The target is an HTH lysR-type domain-containing protein from Gemmatimonadota, possibly a single domain of it.

Target sequence: MSQLQPRHKLWLTWKGRFLMGPRYLRFLEAVDETGTIRAAGQEVGWSYRTCLNRLREMERVLGEKVLATKRGGVSRGGARLTPAARRLVKLFTSWRSAAIRASDAAFRKLVRR

Starting antibody Fv, numbered sequentially along each chain: VH: QVQLVQSGAEVKKPGSSVKVSCKASGYTFKLYQTHWVRQAPGQGLEWMGWIIAGFGIIQYNEKFKGRVTITADKSTSTAYMELSSLRSEDTAVYYCARLSNRHAYWGQGTTVTVSS VL: DIQMTQSPSSLSASVGDRVTITCKASQNIDSYLAWYQQKPGKAPKSLISSTGSLQSGVPSRFSGSGSGTDFTLTISSLQPEDFATYFCQQSETNPYTFGQGTKVEIK

All structures and binding effects described here are estimates from computation, and it would take experiments to confirm them.

The first round makes the change heavy R98→F in CDR-H3, with the starting design as the reference. The arginine forms a salt bridge with E33, on a helix of the target. Predicted binding is sharply reduced, and the model can no longer place the antibody with confidence. Phenylalanine has neither a charge nor hydrogen-bond donors to offer a carboxylate, so the likely cause is the loss of an anchoring charge pair. The reference keeps R98.

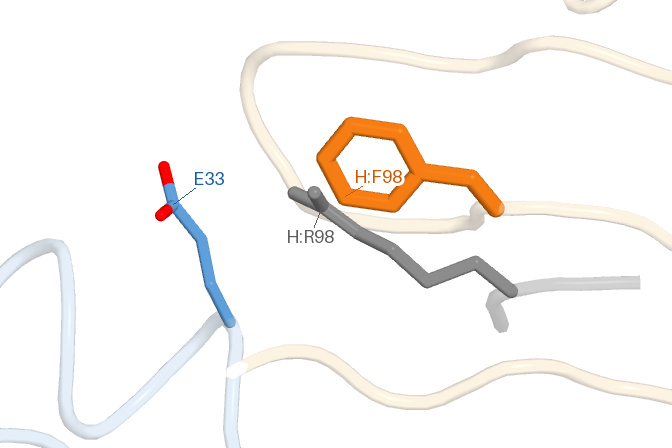
Heavy R98→F beside target E33, with the old side chain in gray, the new one in orange and the target in blue. Dashes in these pictures mark polar contacts in a single prediction; the description keeps to bonds found in a majority of the models.

Next comes heavy F55→I in CDR-H2, where the phenylalanine rests against target R38 and A39. The modelled interface deteriorates badly, leaving no reliable binding geometry. Both side chains are hydrophobic, but a flat ring can spread across an alanine and the long stem of an arginine in a way that the shorter, branched isoleucine probably cannot. Shape seems to count here as well as hydrophobicity, and F55 stays.

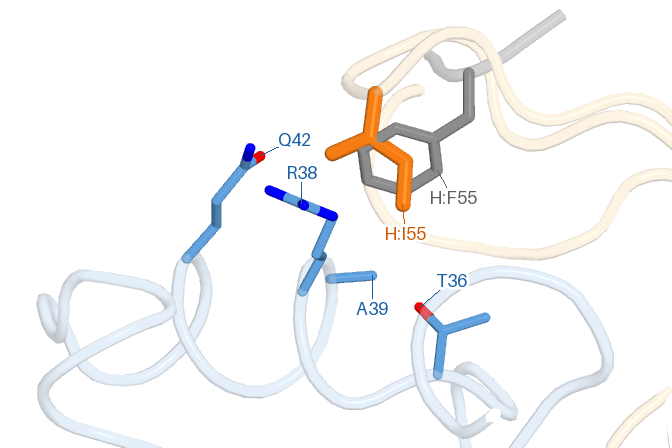
Heavy F55→I with target T36, R38, A39 and Q42.

Heavy T28→R alters a CDR-H1 threonine that only grazes target E43. Computed binding goes up. The arginine forms a salt bridge with E43 and a hydrogen bond to the backbone of Q42. Its length and positive charge plausibly let it use an acidic residue that was almost out of reach, while giving up very little. This variant becomes the reference.

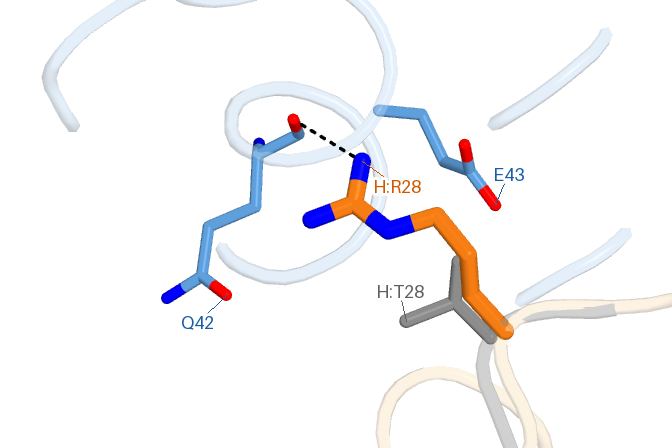
Heavy T28→R with target Q42 and E43.

The following round changes CDR-L3 with light E92→Y + Y96→W. In the reference, E92 makes a salt bridge with R80, on a target strand, and Y96 hydrogen-bonds to K70, in a target loop. The modelled interface improves.

Y92 lies against R80 and hydrogen-bonds to it through both backbone and side chain, whereas W96 has no lasting contact with the target. Elsewhere, light Y32 and S50 gain hydrogen bonds to target R86, while the bond from heavy R28 to target Q42 and the backbone bond from light S91 to target R80 disappear. A tyrosine can give an arginine both a broad surface and a polar partner, which may outweigh the lost salt bridge. Neither change is tested alone, however, so the credit belongs to the pair, and both enter the reference.

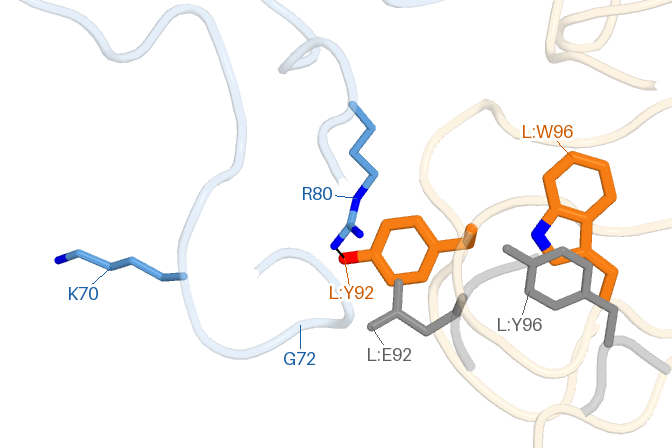
Light E92→Y + Y96→W with target K70, G72 and R80.

In CDR-L1, light Y32→R replaces a tyrosine that leans on target R80 and hydrogen-bonds to R86 and the backbone of L81. Computed binding goes down. The arginine still touches R80, but it lacks those hydrogen bonds and brings a positive charge close to both R80 and R86. Repulsion and the missing bonds probably act together, and heavy R28 regaining its bond to target Q42 does not make up for them. The tyrosine is retained.

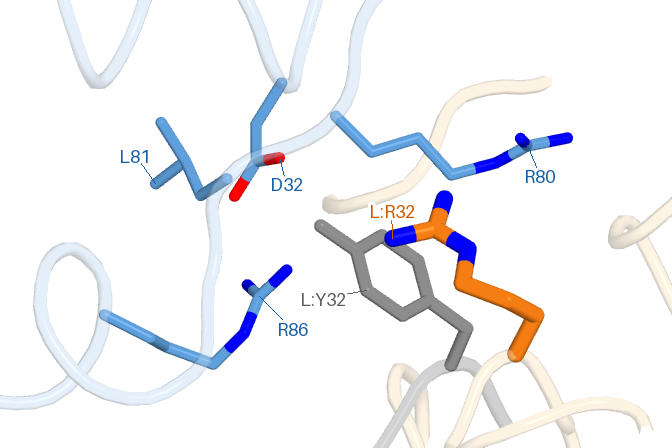
Light Y32→R with target D32, R80, L81 and R86.

Back in CDR-H1, the change is heavy Q33→L. The glutamine hydrogen-bonds to the backbone of target T34. Predicted binding is greatly reduced, and the complex has no trustworthy arrangement. A leucine side chain cannot hydrogen-bond, so it may leave a backbone group of the target covered without a partner. The reference remains as it was.

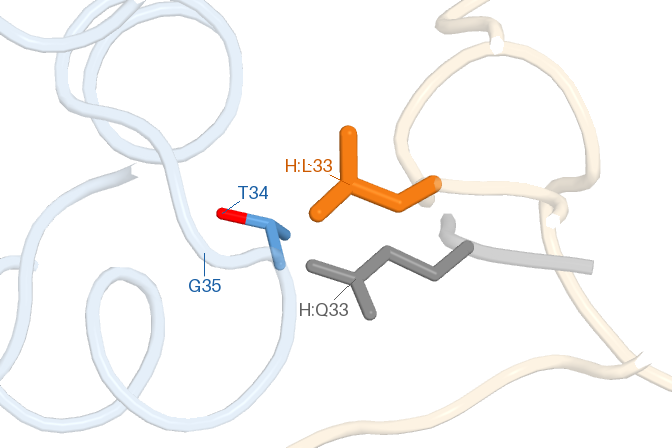
Heavy Q33→L with target T34 and G35.

Heavy Q33→M puts another residue in place of the same glutamine and its bond to the T34 backbone. The modelled interface deteriorates, though less severely than with leucine. Methionine just brushes target T34 and G35. On the light chain, S50 gains contact with target R86 and Y92 gains a backbone bond to K70, but the hydrogen bonds from Y32 to R86 and from the Y92 side chain to R80 are lost.

Being flexible and unbranched, methionine may fit the glutamine's space better than leucine does. Neither replaces the amide's hydrogen bond, which suggests that the position needs polarity as well as fit. Q33 is kept.

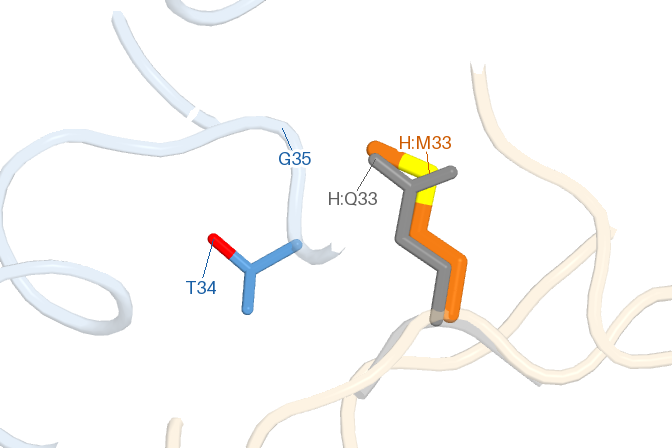
Heavy Q33→M with target T34 and G35.

Light T93→S removes a methyl group from a CDR-L3 residue in only glancing contact with target G72 and G73. Predicted binding is essentially unchanged. The serine makes no persistent contact, and the threonine apparently contributed too little for that to matter. With nothing gained, the reference keeps T93.

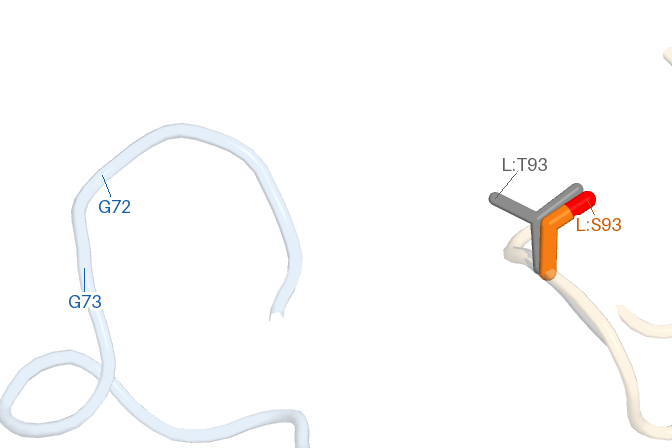
Light T93→S with target G72 and G73.

The next round combines heavy Y32→E + S100→V. Y32, in CDR-H1, sits against target E33, T34 and E43 and hydrogen-bonds to E43. S100, in CDR-H3, touches target E33 and hydrogen-bonds to it. Computed binding goes down steeply, and the model finds no convincing way to dock the variant. Glutamate would bring a negative charge between acidic residues, and valine would remove a hydroxyl that serves E33. Either could be harmful, and this round cannot separate them. Both are discarded.

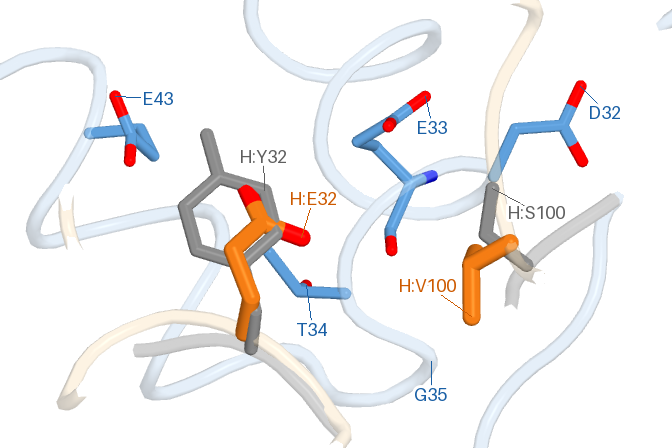
Heavy Y32→E + S100→V, laid onto the earlier design's pose, with target D32, E33, T34, G35 and E43.

Heavy Y32→K is tried on its own, again replacing the ring that contacts target E33, T34 and E43. The modelled interface deteriorates drastically, and the antibody's position becomes uncertain. Charge alone would seem to favor lysine beside these glutamates. Since variants with either charge at this position fare poorly, the more likely requirement is the tyrosine's broad ring and well-placed hydroxyl. Y32 stays in the heavy chain.

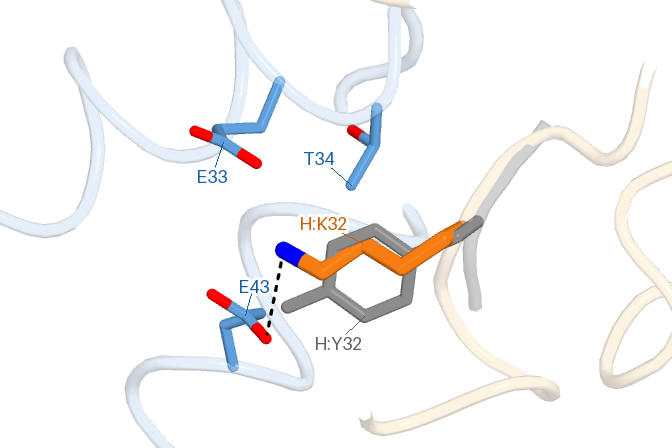
Heavy Y32→K with target E33, T34 and E43.

Heavy S100→R + light D30→Q changes both chains at once. S100 is the small hydrogen-bonding partner of target E33, and D30, in CDR-L1, has only a faint contact with target P83. Predicted binding is strongly reduced, with no dependable model of the complex. Arginine complements E33 in charge but may be too large for a space that heavy R98, R102 and H103 also crowd around. That would fit the earlier result with valine, which is also bulkier than serine. Still, S100 is never changed alone, and the loss of the light-chain aspartate could contribute. Neither change is adopted.

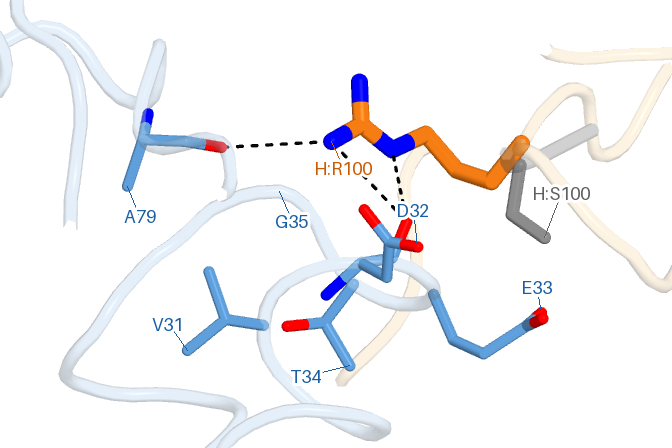
Heavy S100→R with target V31, D32, E33, T34, G35 and A79.

In the middle of CDR-H3, heavy N101→G removes a side chain that nestles against target D32. The two residues also share a backbone-to-backbone hydrogen bond. Computed binding goes down a long way, and no well-defined complex emerges. Glycine could in principle keep the backbone bond, but it loses the side-chain contact and makes the loop more flexible. The asparagine may therefore help hold the loop in the shape that bond needs, and it remains in the reference.

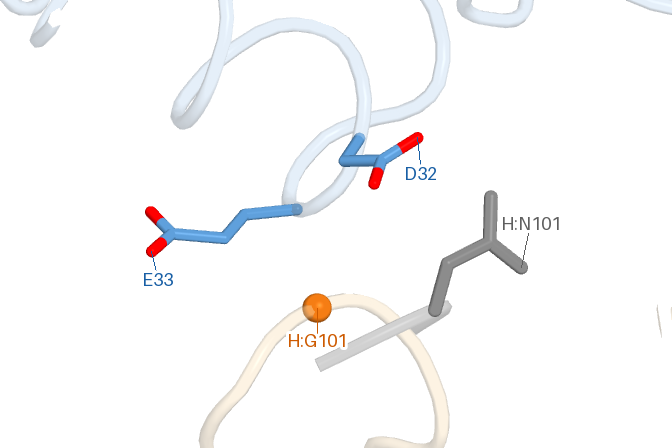
Heavy N101→G with target D32 and E33.

Another round spans both chains with heavy R102→F + light Y32→K. R102, in CDR-H3, lies along target E29, D32 and E33 and forms salt bridges with E29 and E33. Light Y32 contacts target R80 and hydrogen-bonds to R86 and the L81 backbone. The modelled interface deteriorates severely, and the binding mode is left unresolved. Phenylalanine takes a positive charge away from an acidic patch, while lysine adds one to a basic patch, as the unfavorable light Y32→R did. Both are plausible causes, their shares are unknown, and the pair is dropped.

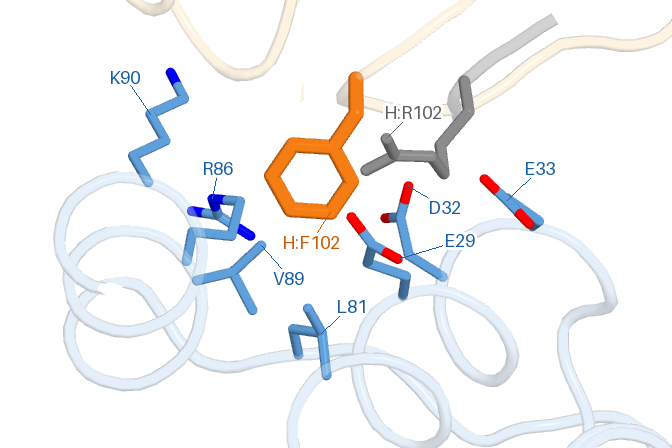
Heavy R102→F with target E29, D32, E33, L81, R86, V89 and K90.

Light T51→Y concerns a CDR-L2 threonine with no regular contact with the target. Predicted binding is improved. The tyrosine settles against V89 and K90 on a target helix, and a backbone hydrogen bond forms with K90. Nearby, light Y32 now rests on target R86 and light S50 adds a backbone bond to it, although heavy R102 loses its salt bridge with target E33. The large ring probably helps by covering nonpolar surface on the valine and the lysine's stem that threonine could not reach. The reference now includes Y51.

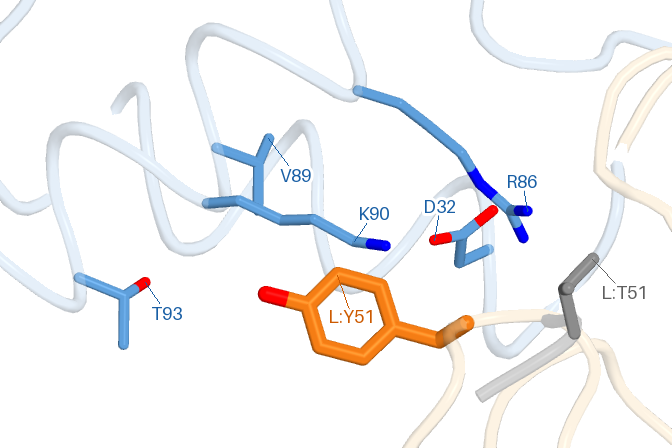
Light T51→Y, with the old binder laid onto the new pose, and target D32, R86, V89, K90 and T93.

Next door, light S50→A removes the hydroxyl of a serine that hydrogen-bonds to target R86 through both its side chain and its backbone. Computed binding goes down. Alanine keeps no stable contact, and its light-chain neighbors shift: S31 loses its hydrogen bond to target R86, Y32 its packing on R86, and Y51 its contact with V89. Light D30 gains a salt bridge with R86, and Y51 now touches and hydrogen-bonds to target D32, but these do not compensate. The hydroxyl appears to help organize the contacts around R86, so S50 is kept.

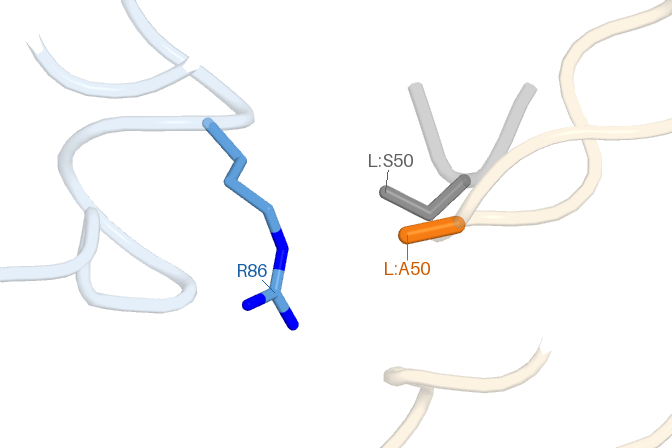
Light S50→A with target R86.

The best design overall carries heavy T28→R and light T51→Y + E92→Y + Y96→W. Its predicted binding is greatly improved over the starting design, and its interface is modelled with confidence.

Final sequence: VH: QVQLVQSGAEVKKPGSSVKVSCKASGYRFKLYQTHWVRQAPGQGLEWMGWIIAGFGIIQYNEKFKGRVTITADKSTSTAYMELSSLRSEDTAVYYCARLSNRHAYWGQGTTVTVSS VL: DIQMTQSPSSLSASVGDRVTITCKASQNIDSYLAWYQQKPGKAPKSLISSYGSLQSGVPSRFSGSGSGTDFTLTISSLQPEDFATYFCQQSYTNPWTFGQGTKVEIK

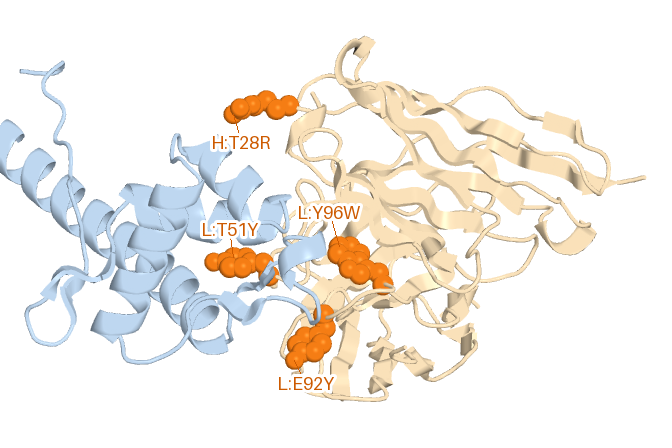
The whole final complex, with the target in pale blue, the antibody in pale orange and the side chains that differ from the start as orange spheres.

The predictions favor a binder that meets the target's acidic helical patch at E29, D32 and E33 with positive charges and closely fitted polar groups. Heavy R98 pairs with E33 and heavy R102 with E29 and D32, while heavy S100 and H103 hydrogen-bond to E33 and heavy N101 holds D32. Alongside, the target's T34 backbone prefers a polar partner such as heavy Q33. The surface from T34 to E43 suits the rings of heavy Y32 and F55, with heavy L31 adding nonpolar contact. An arginine at heavy 28, near target E43, also helps, although it is not among the main contacts of the final model.

On the basic side, around target R80, R86 and K90, the predictions favor tyrosines and small hydroxyl-bearing residues. These are light Y32 and Y92 (the latter tested only with W96) at R80, light S31 and S50 at R86, and light Y51 over V89 and K90. The models argue against adding positive charge beside R80 and R86, removing hydrogen-bonding side chains, loosening CDR-H3 with glycine, and trading a fitted ring for a residue that matches only in charge or hydrophobicity. The gains that can be traced to a single change come from giving a longer, complementary side chain to a position that had little or no contact, while leaving the core around target E33 in place.